Q: The target is the carrier domain-containing protein from Robinsoniella sp. RHS, and the binder is a nanobody.
Target sequence: MEGVIGMYERKEIYSIIRNILRTLFGDDYTECDFDSIGENDRIDDLFEVNSIMAIQIIVCFENEMEFELEDEDLTQETVTSLKNLAECYYQRKGNKELT
Starting nanobody sequence: QVQLQESGGGLVQAGGSLRLSCAVSGILSSIRAMYWYRQAPGKQRELVAIITKSGSTHYADSAKGRFTISRDNTKNTVYLQMDNLKPEDTAVYYCNAYRGLEQYWGQGTQVTVSS

Here is the predicted structure of the unmutated complex.
Amino acid sequence: MEGVIGMYERKEIYSIIRNILRTLFGDDYTECDFDSIGENDRIDDLFEVNSIMAIQIIVCFENEMEFELEDEDLTQETVTSLKNLAECYYQRKGNKELT
Amino acid sequence: QVQLQESGGGLVQAGGSLRLSCAVSGILSSIRAMYWYRQAPGKQRELVAIITKSGSTHYADSAKGRFTISRDNTKNTVYLQMDNLKPEDTAVYYCNAYRGLEQYWGQGTQVTVSS
């Protein structure tokens, strides 16, 4: 597995986030087509997301990516869309590789 | 497999305190976050607190300032210290973990706060 640890492609990241949302919300949102969630769709429009649930989404994402974001990223703003969360990951991953 | 077992619930007067424990079996180092949920009768289960592997803590608004989540890795245990308890805190409290997208739940421990 060590040889497969690396940068995720954006499509892969979106698939991972969709699976997290399915895991967290699927039981309550049984008619949602999670595979059809677009990169700019507002997650807080699709689901009831309060502040601590936003953290749960982020932490599940960190677990799947095996990469910890910064404490300042643990906000509802980070998870407003698939694109926002993915960009946060790329920005932090790129910064750590530069330093 | 991960197994979770809560303890420490009970009956307490309003304003009192309880400390819940969640004993974790299995590979704790592969778990990036531990969660406490609660469910009152007739209500949806709600997320109360999160502690990450790095030690960051996060709370629902209803718990902020009154509840403290912590972990002791040497004992493979996560705690929820609940202070200034209110009757609306009455619920079954569950600990929860994710390993990947697989969820693990304890059986729950009852907390009853009398006025």
């Amino acid at each position: 597995m060590e040889g497969v640890i690396g940068m995720y492609e954006r499509k892969e990241i979106y698939s991972i986030i969709r699976n997290i949302l399915r895991t967290l919300f699927g039981d309550d949102y049984t008619e949602c087509d999670f595979d059809s969630i677009g990169e700019n769709d507002r997650i807080d429009d699709l689901f009831e997301v309060n502040s601590i649930m936003a953290i749960q989404i982020i932490v599940c994402f960190e677990n799947e990516m095996e990469f910890e974001l910064e404490d300042e990223d643990l906000t509802q703003e980070t998870v407003t869309s698939l694109k926002n969360l993915a960009e946060c990951y790329y920005q932090r991953k790129g910064n750590k590789e530069l330093t | 497999q991960v197994q979770l077992q809560e303890s420490g619930g009970g009956l307490v007067q309003a304003g009192g305190s309880l400390r819940l424990s969640c004993a974790v079996s299995g590979i704790l180092s592969s778990i990036r976050a531990m969660y406490w949920y609660r469910q009152a009768p007739g209500k949806q289960r709600e997320l109360v607190a999160i502690i990450t592997k790095s030690g960051s803590t996060h709370y629902a608004d209803s718990a902020k300032g009154r509840f403290t989540i912590s972990r002791d890795n040497t004992k493979n245990t996560v705690y929820l210290q609940m202070d200034n308890l209110k009757p609306e805190d009455t619920a079954v409290y569950y600990c929860n973990a994710y390993r990947g997208l697989e969820q693990y739940w304890g059986q729950g421990t009852q907390v009853t706060v009398s006025s």
Structures and binding effects alike are computed by a prediction model, not measured. Numbering each chain sequentially, take the substitution I50→W first. In the nanobody's CDR2, I50 packs against the target's I52, I55 and Q56. What happens?

A: The variant is expected to reduce affinity by a wide margin, so the parent sequence stays unchanged. The model finds no reliable placement for W50. Tryptophan is probably too bulky for the space that isoleucine fills.

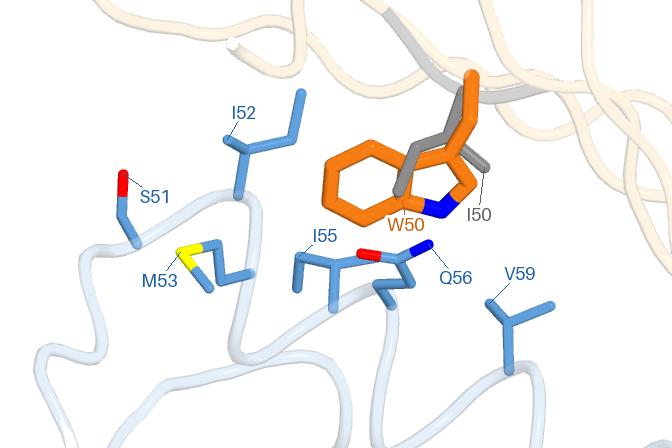
I50→W, with the old side chain gray, the new one orange and target residues S51, I52, M53, I55, Q56 and V59 blue; the variant is laid onto the earlier pose. The close-ups each come from a single predicted structure, whose polar contacts are dashed; the description keeps to bonds found in a majority of the models.

Q: Next, S56→L, also in CDR2. S56 has only a marginal contact with the target's D71. Does leucine change the picture?

A: This substitution is expected to hurt, and it is not kept. L56 does pack against the target's L74, yet that contact doesn't make up the difference. One possible reason is that a greasy side chain gains little beside the acidic D71.

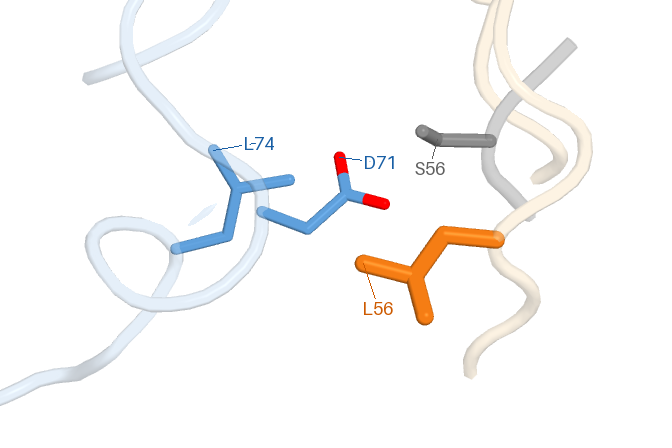
S56→L beside target residues D71 and L74.

Q: What about H58→F? This CDR2 histidine packs against the target's I55 and L74.

A: The modelled interface improves, and F58 joins the parent sequence. Phenylalanine packs against the same two residues. It is still aromatic but less polar than histidine, which probably suits two hydrophobic neighbours better.

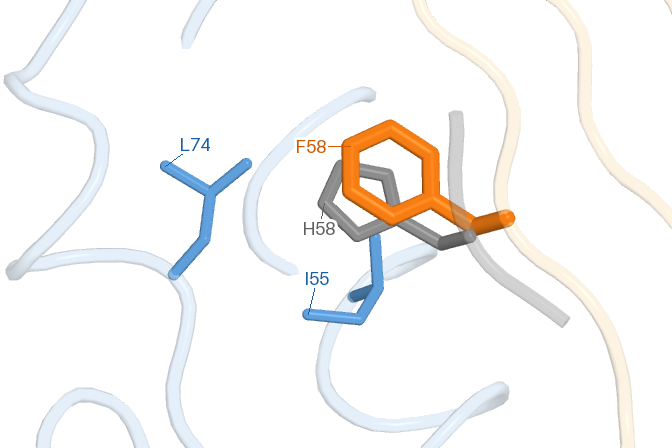
H58→F beside target residues I55 and L74.

Q: Now two CDR2 substitutions together: I50→S and Y59→V. I50 packs against I52, I55 and Q56 of the target, while Y59 only grazes I52.

A: The predicted effect is strongly negative, and the parent sequence stands. Neither new residue has a trustworthy position in the model. Small, polar serine probably can't replace isoleucine's hydrophobic contacts, but the pair doesn't show how much of the loss belongs to Y59→V.

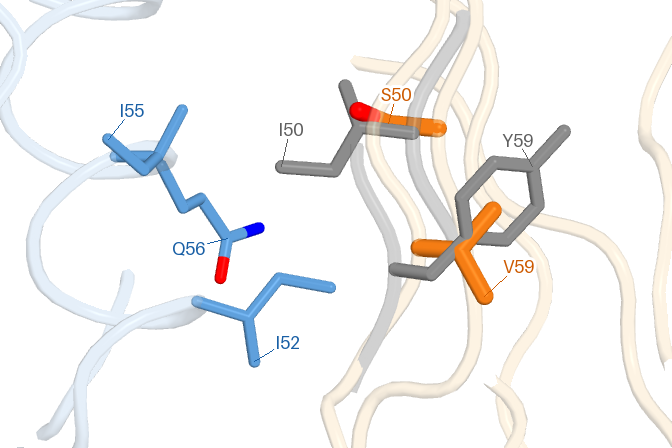
I50→S and Y59→V laid onto the earlier pose, with target residues I52, I55 and Q56.

Q: Moving to CDR3, consider Y98→R with L101→T. Y98 packs against the target's T23 and L24; L101 packs against N19, I20 and E64.

A: Affinity is expected to fall sharply, so neither substitution is carried forward. The binder shifts in the model. R98 lightly touches Q56, C60 and N63, and T101 only brushes E64. R32 of the binder gains a salt bridge with E62, but this doesn't rescue the variant. Two polar replacements probably give up too much hydrophobic packing, though their shares can't be separated.

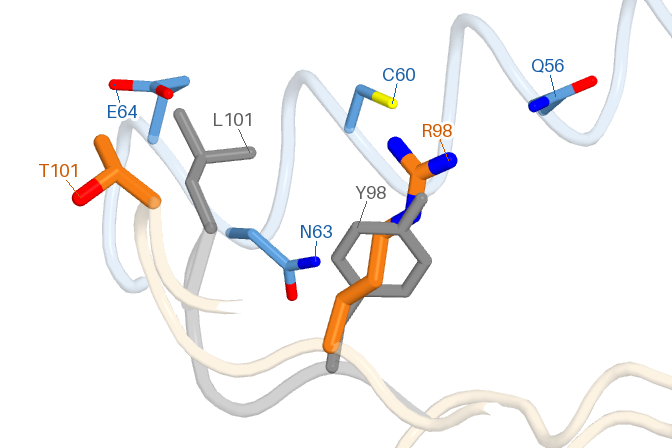
Y98→R and L101→T near target residues Q56, C60, N63 and E64, with the old binder laid onto the new pose.

Q: Then take Y98→S alone, with the same tyrosine contacts to T23 and L24 at stake.

A: The modelled interface deteriorates, and Y98 stays. S98 has only slight contact with C60 and N63 of the target. Serine is probably too small to replace the tyrosine's packing.

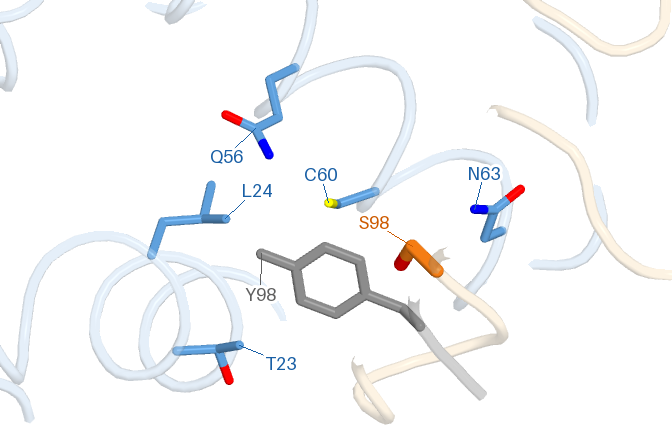
Y98→S near target residues T23, L24, Q56, C60 and N63.

Q: Back in CDR2, how does F58→I fare? F58 packs against the target's I55 and L74.

A: It is expected to hurt badly, and F58 is retained. The model gives I58 no dependable position. Isoleucine is hydrophobic too, so greasiness alone doesn't seem to be enough; the aromatic ring probably matters.

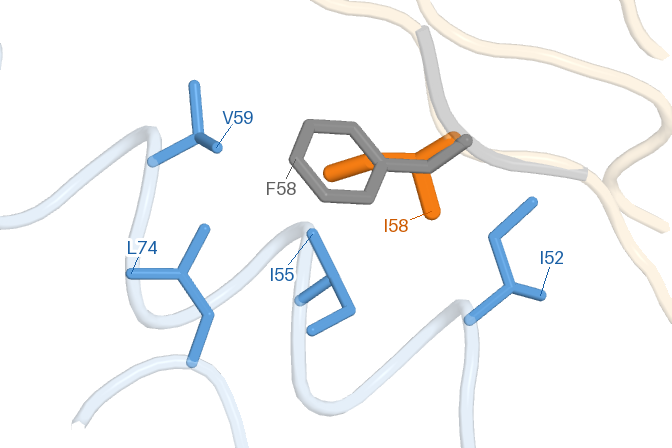
F58→I laid onto the earlier pose, with target residues I52, I55, V59 and L74.

Q: What does L101→V do by itself in CDR3? L101 packs against N19, I20 and E64.

A: The predicted effect is close to neutral, and the parent sequence is kept. V101 makes only light contact with T23 and E64, while the binder's A33 now packs against V59. That added contact may offset what the shorter side chain loses.

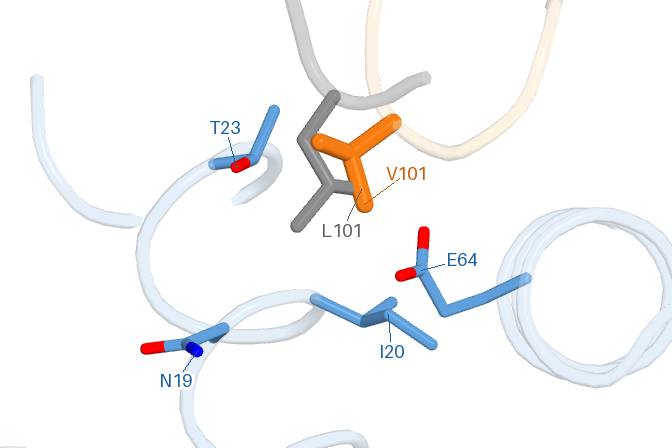
L101→V near target residues N19, I20, T23 and E64.

Q: In CDR1, Y35 packs against Q56 on the target. What if Y35→Q is introduced?

A: Affinity is expected to drop, so the substitution is dropped too. Q35 barely reaches Q56, and the binder's L101 loses its packing on N19, although A33 gains contact with V59. Glutamine lacks the aromatic surface that tyrosine lays against Q56, a likely part of the loss.

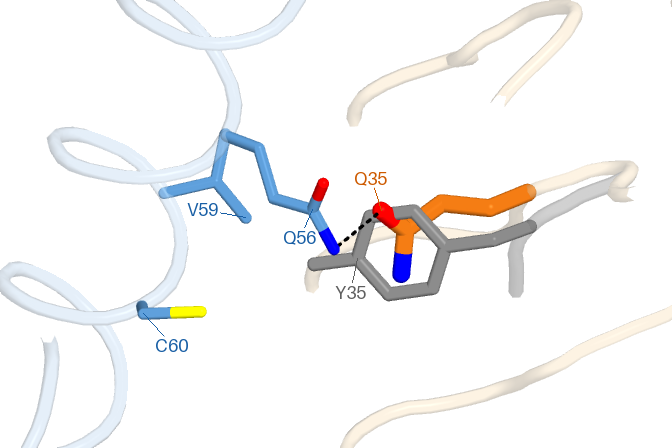
Y35→Q near target residues Q56, V59 and C60.

Q: I50→V is a smaller step than the earlier changes at this position. I50 still packs against I52, I55 and Q56.

A: Even so, this variant is expected to hurt, and I50 remains. V50 keeps I52 and I55 but loses Q56, and the modelled pose shifts. R32 of the binder picks up salt bridges with E62 and D71, without compensating overall. Valine is probably slightly too short to fill the space.

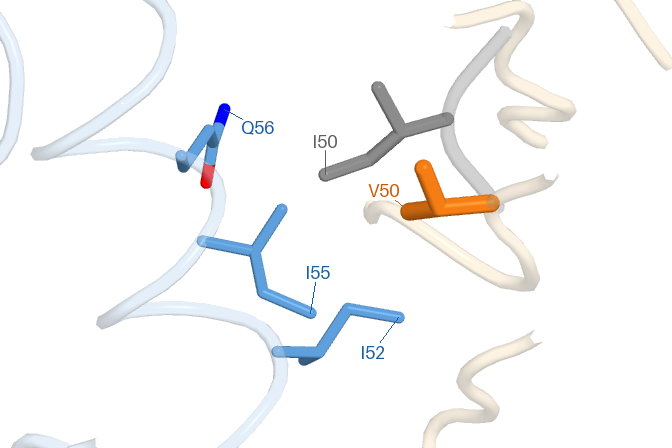
I50→V near target residues I52, I55 and Q56.

Q: F58→Y keeps an aromatic ring but adds a hydroxyl group. F58 contacts I55 and L74. Is the ring sufficient?

A: Apparently not: the predicted effect is strongly negative, and the parent sequence keeps F58. Y58 still packs against I55 but no longer against L74, and the binder's I50 and L101 lose contacts as well. The polar hydroxyl probably sits poorly in this hydrophobic spot.

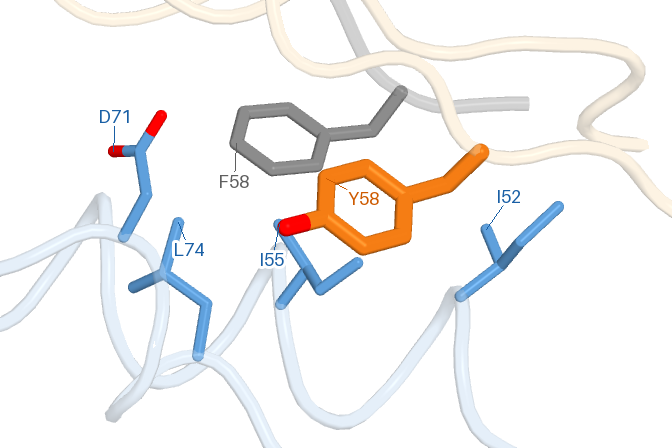
F58→Y near target residues I52, I55, D71 and L74.

Q: Two CDR1 substitutions come next: R32→K and A33→H. R32 packs against the target's N63, and A33 has slight contact with V59.

A: The modelled interface deteriorates greatly, so the pair is set aside. K32 only grazes N63 and E66, while H33 packs against V59, as does the binder's Y35. The contacts don't account for so large a loss.

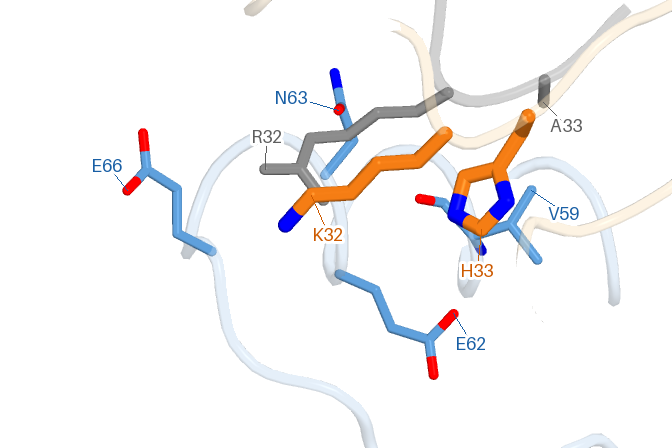
R32→K and A33→H near target residues V59, E62, N63 and E66.

Q: And R32→K with A33→Q, starting from those same contacts?

A: This variant is expected to enhance affinity, and both substitutions enter the parent sequence. K32 packs against N63; Q33 packs against V59 and hydrogen-bonds to N63. Glutamine's mix of length and polarity may suit both neighbours, but R32→K is untested alone, so its share is unknown.

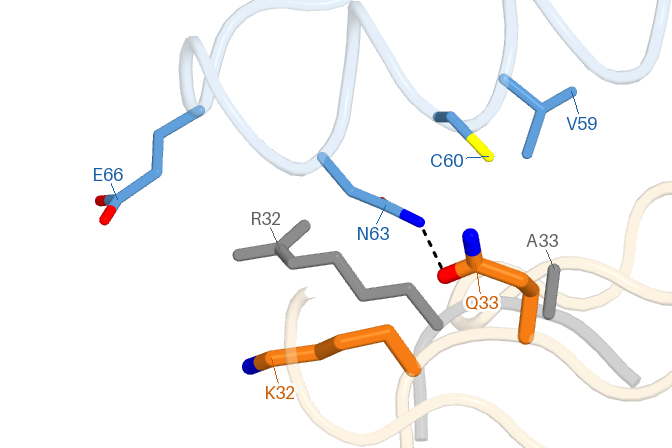
R32→K and A33→Q near target residues V59, C60, N63 and E66.

Q: E102 in CDR3 has no lasting contact with the target. What does E102→V do?

A: Essentially nothing, by the model's account, and E102 stays. V102 has no lasting contact either, which fits a position away from the interface.

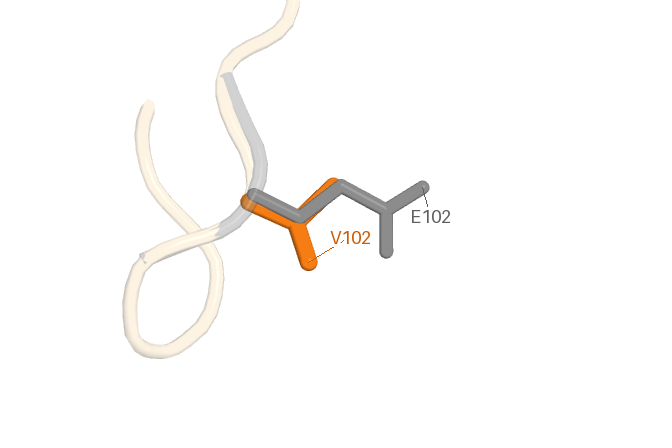
E102→V, with no target residue close enough to be drawn.

Q: Another aromatic substitution at position 50: I50→F. The isoleucine packs against I52, I55 and Q56.

A: It is expected to reduce affinity severely, and the parent sequence is unchanged. The model can't place F50 convincingly. As with tryptophan, the ring is probably too large for this site.

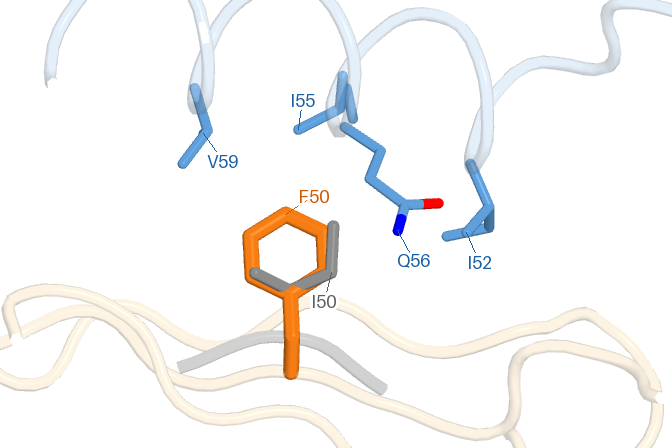
I50→F laid onto the earlier pose, with target residues I52, I55, Q56 and V59.

Q: How about Y35→S in CDR1, now that Q33 is nearby? Y35 packs against the target's Q56.

A: The predicted effect is roughly nil, so Y35 is retained. S35 hydrogen-bonds to Q56, and so does Q33; the binder's L47 and Y98 also gain packing, on M53 and C60. These contacts may balance the lost tyrosine packing.

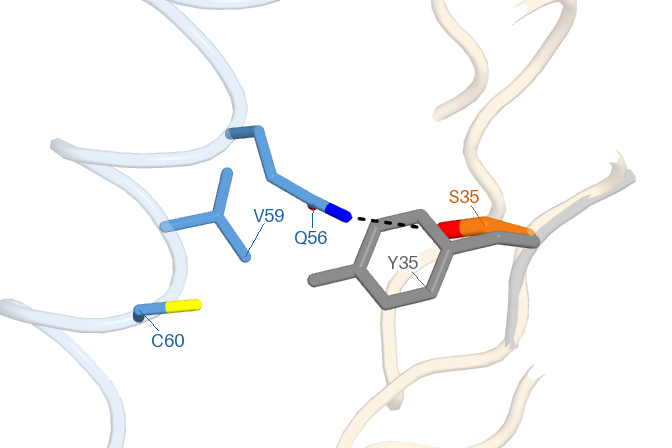
Y35→S near target residues Q56, V59 and C60.

Q: Consider Y98→F together with L101→T in CDR3. Y98 packs against T23 and L24, and L101 against N19, I20 and E64.

A: The pair is expected to hurt and goes no further. F98 packs against T23 and C60, but T101 only skims N19 and E64. Shorter, more polar threonine probably packs less well than leucine, though the separate effects remain unresolved.

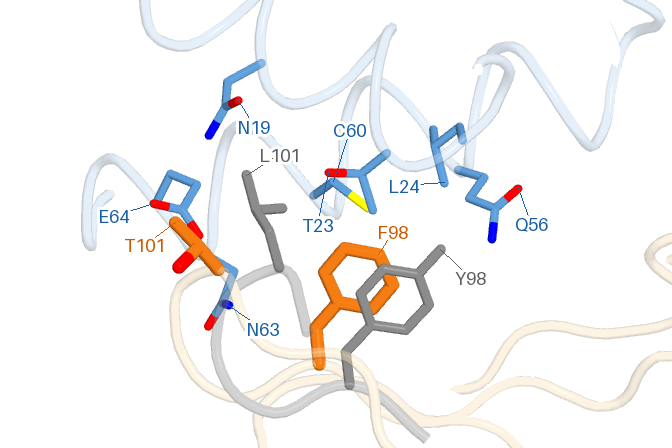
Y98→F and L101→T near target residues N19, T23, L24, Q56, C60, N63 and E64.

Q: What if L101→R puts a positive charge where leucine packs against N19, I20 and E64?

A: Affinity is expected to fall steeply, and L101 stays. R101 has no lasting contact, the pose shifts, and the binder's Y98 loses T23 and L24. Despite E64 nearby, a long charged side chain seems a poor substitute for leucine's hydrophobic packing.

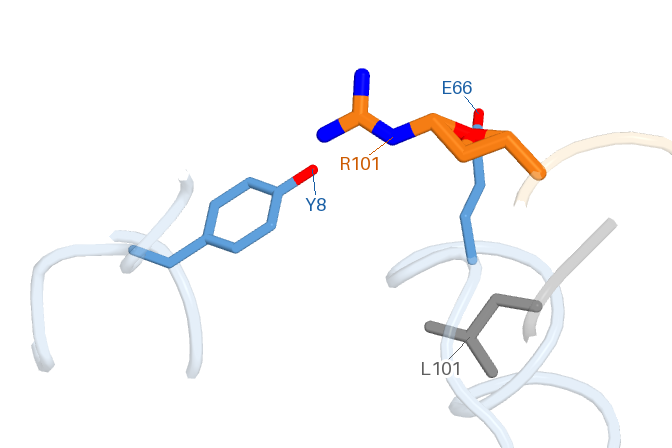
L101→R near target residues Y8 and E66, with the old binder laid onto the new pose.

Q: Returning to CDR2, S56 has no lasting target contact in the current parent sequence. What does S56→R do?

A: The modelled interface improves, and R56 is carried forward. It forms salt bridges with the target's E62 and E68 and packs against E68; the binder's S54 also hydrogen-bonds to E68. Arginine's positive charge probably suits this acidic patch.

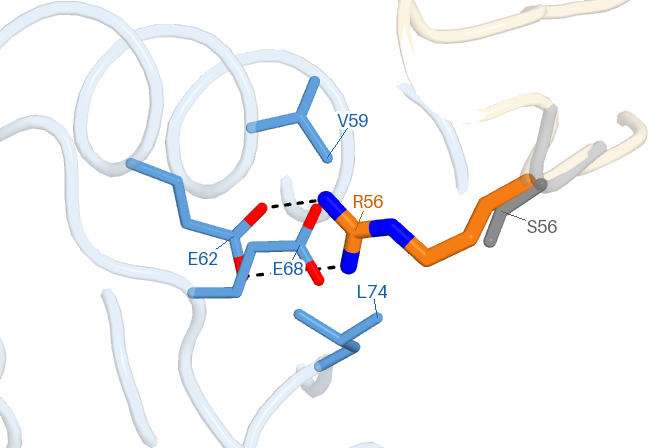
S56→R near target residues V59, E62, E68 and L74.

Q: Which sequence stands as the best overall?

A: The parent sequence now carrying R32→K, A33→Q, S56→R and H58→F. It is predicted to bind far more strongly than the start, with a confidently modelled interface.
Final nanobody sequence: QVQLQESGGGLVQAGGSLRLSCAVSGILSSIKQMYWYRQAPGKQRELVAIITKSGRTFYADSAKGRFTISRDNTKNTVYLQMDNLKPEDTAVYYCNAYRGLEQYWGQGTQVTVSS

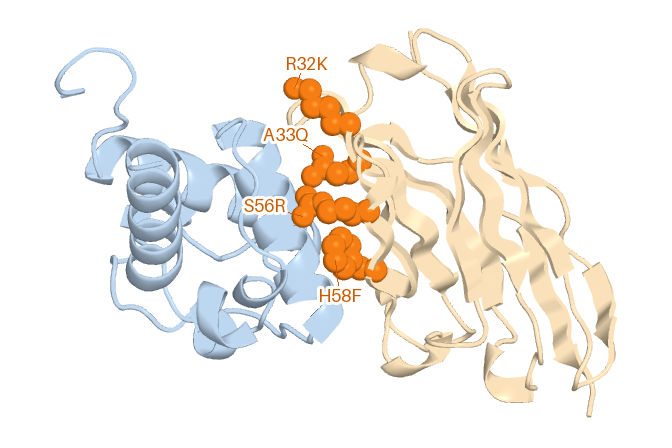
The whole final complex, with the target pale blue, the nanobody pale orange and the side chains that differ from the start as orange spheres.

Q: What, then, does this target want from a binder?

A: The predictions favor a hydrophobic core with charge at its edge. At position 50, facing I52, I55 and Q56, they favor isoleucine: valine falls short, and the larger aromatics fare much worse. At 58, against I55 and L74, they favor a nonpolar aromatic, phenylalanine, over histidine, tyrosine or isoleucine.

In CDR3, tyrosine at 98 is favored over serine. Position 101 suits a hydrophobic side chain; valine roughly matches leucine, while arginine is strongly disfavored. Threonine there was tried only alongside changes at 98, so its own cost is uncertain.

Near the target's E62 and E68, position 56 favors positively charged arginine over serine, and leucine is best avoided. At 33, with lysine at 32, glutamine is strongly preferred to histidine, but lysine's own contribution is unknown. Position 35 is less clear: glutamine hurts in an earlier parent sequence, while serine is tolerated in a later one. Position 102 appears to matter little.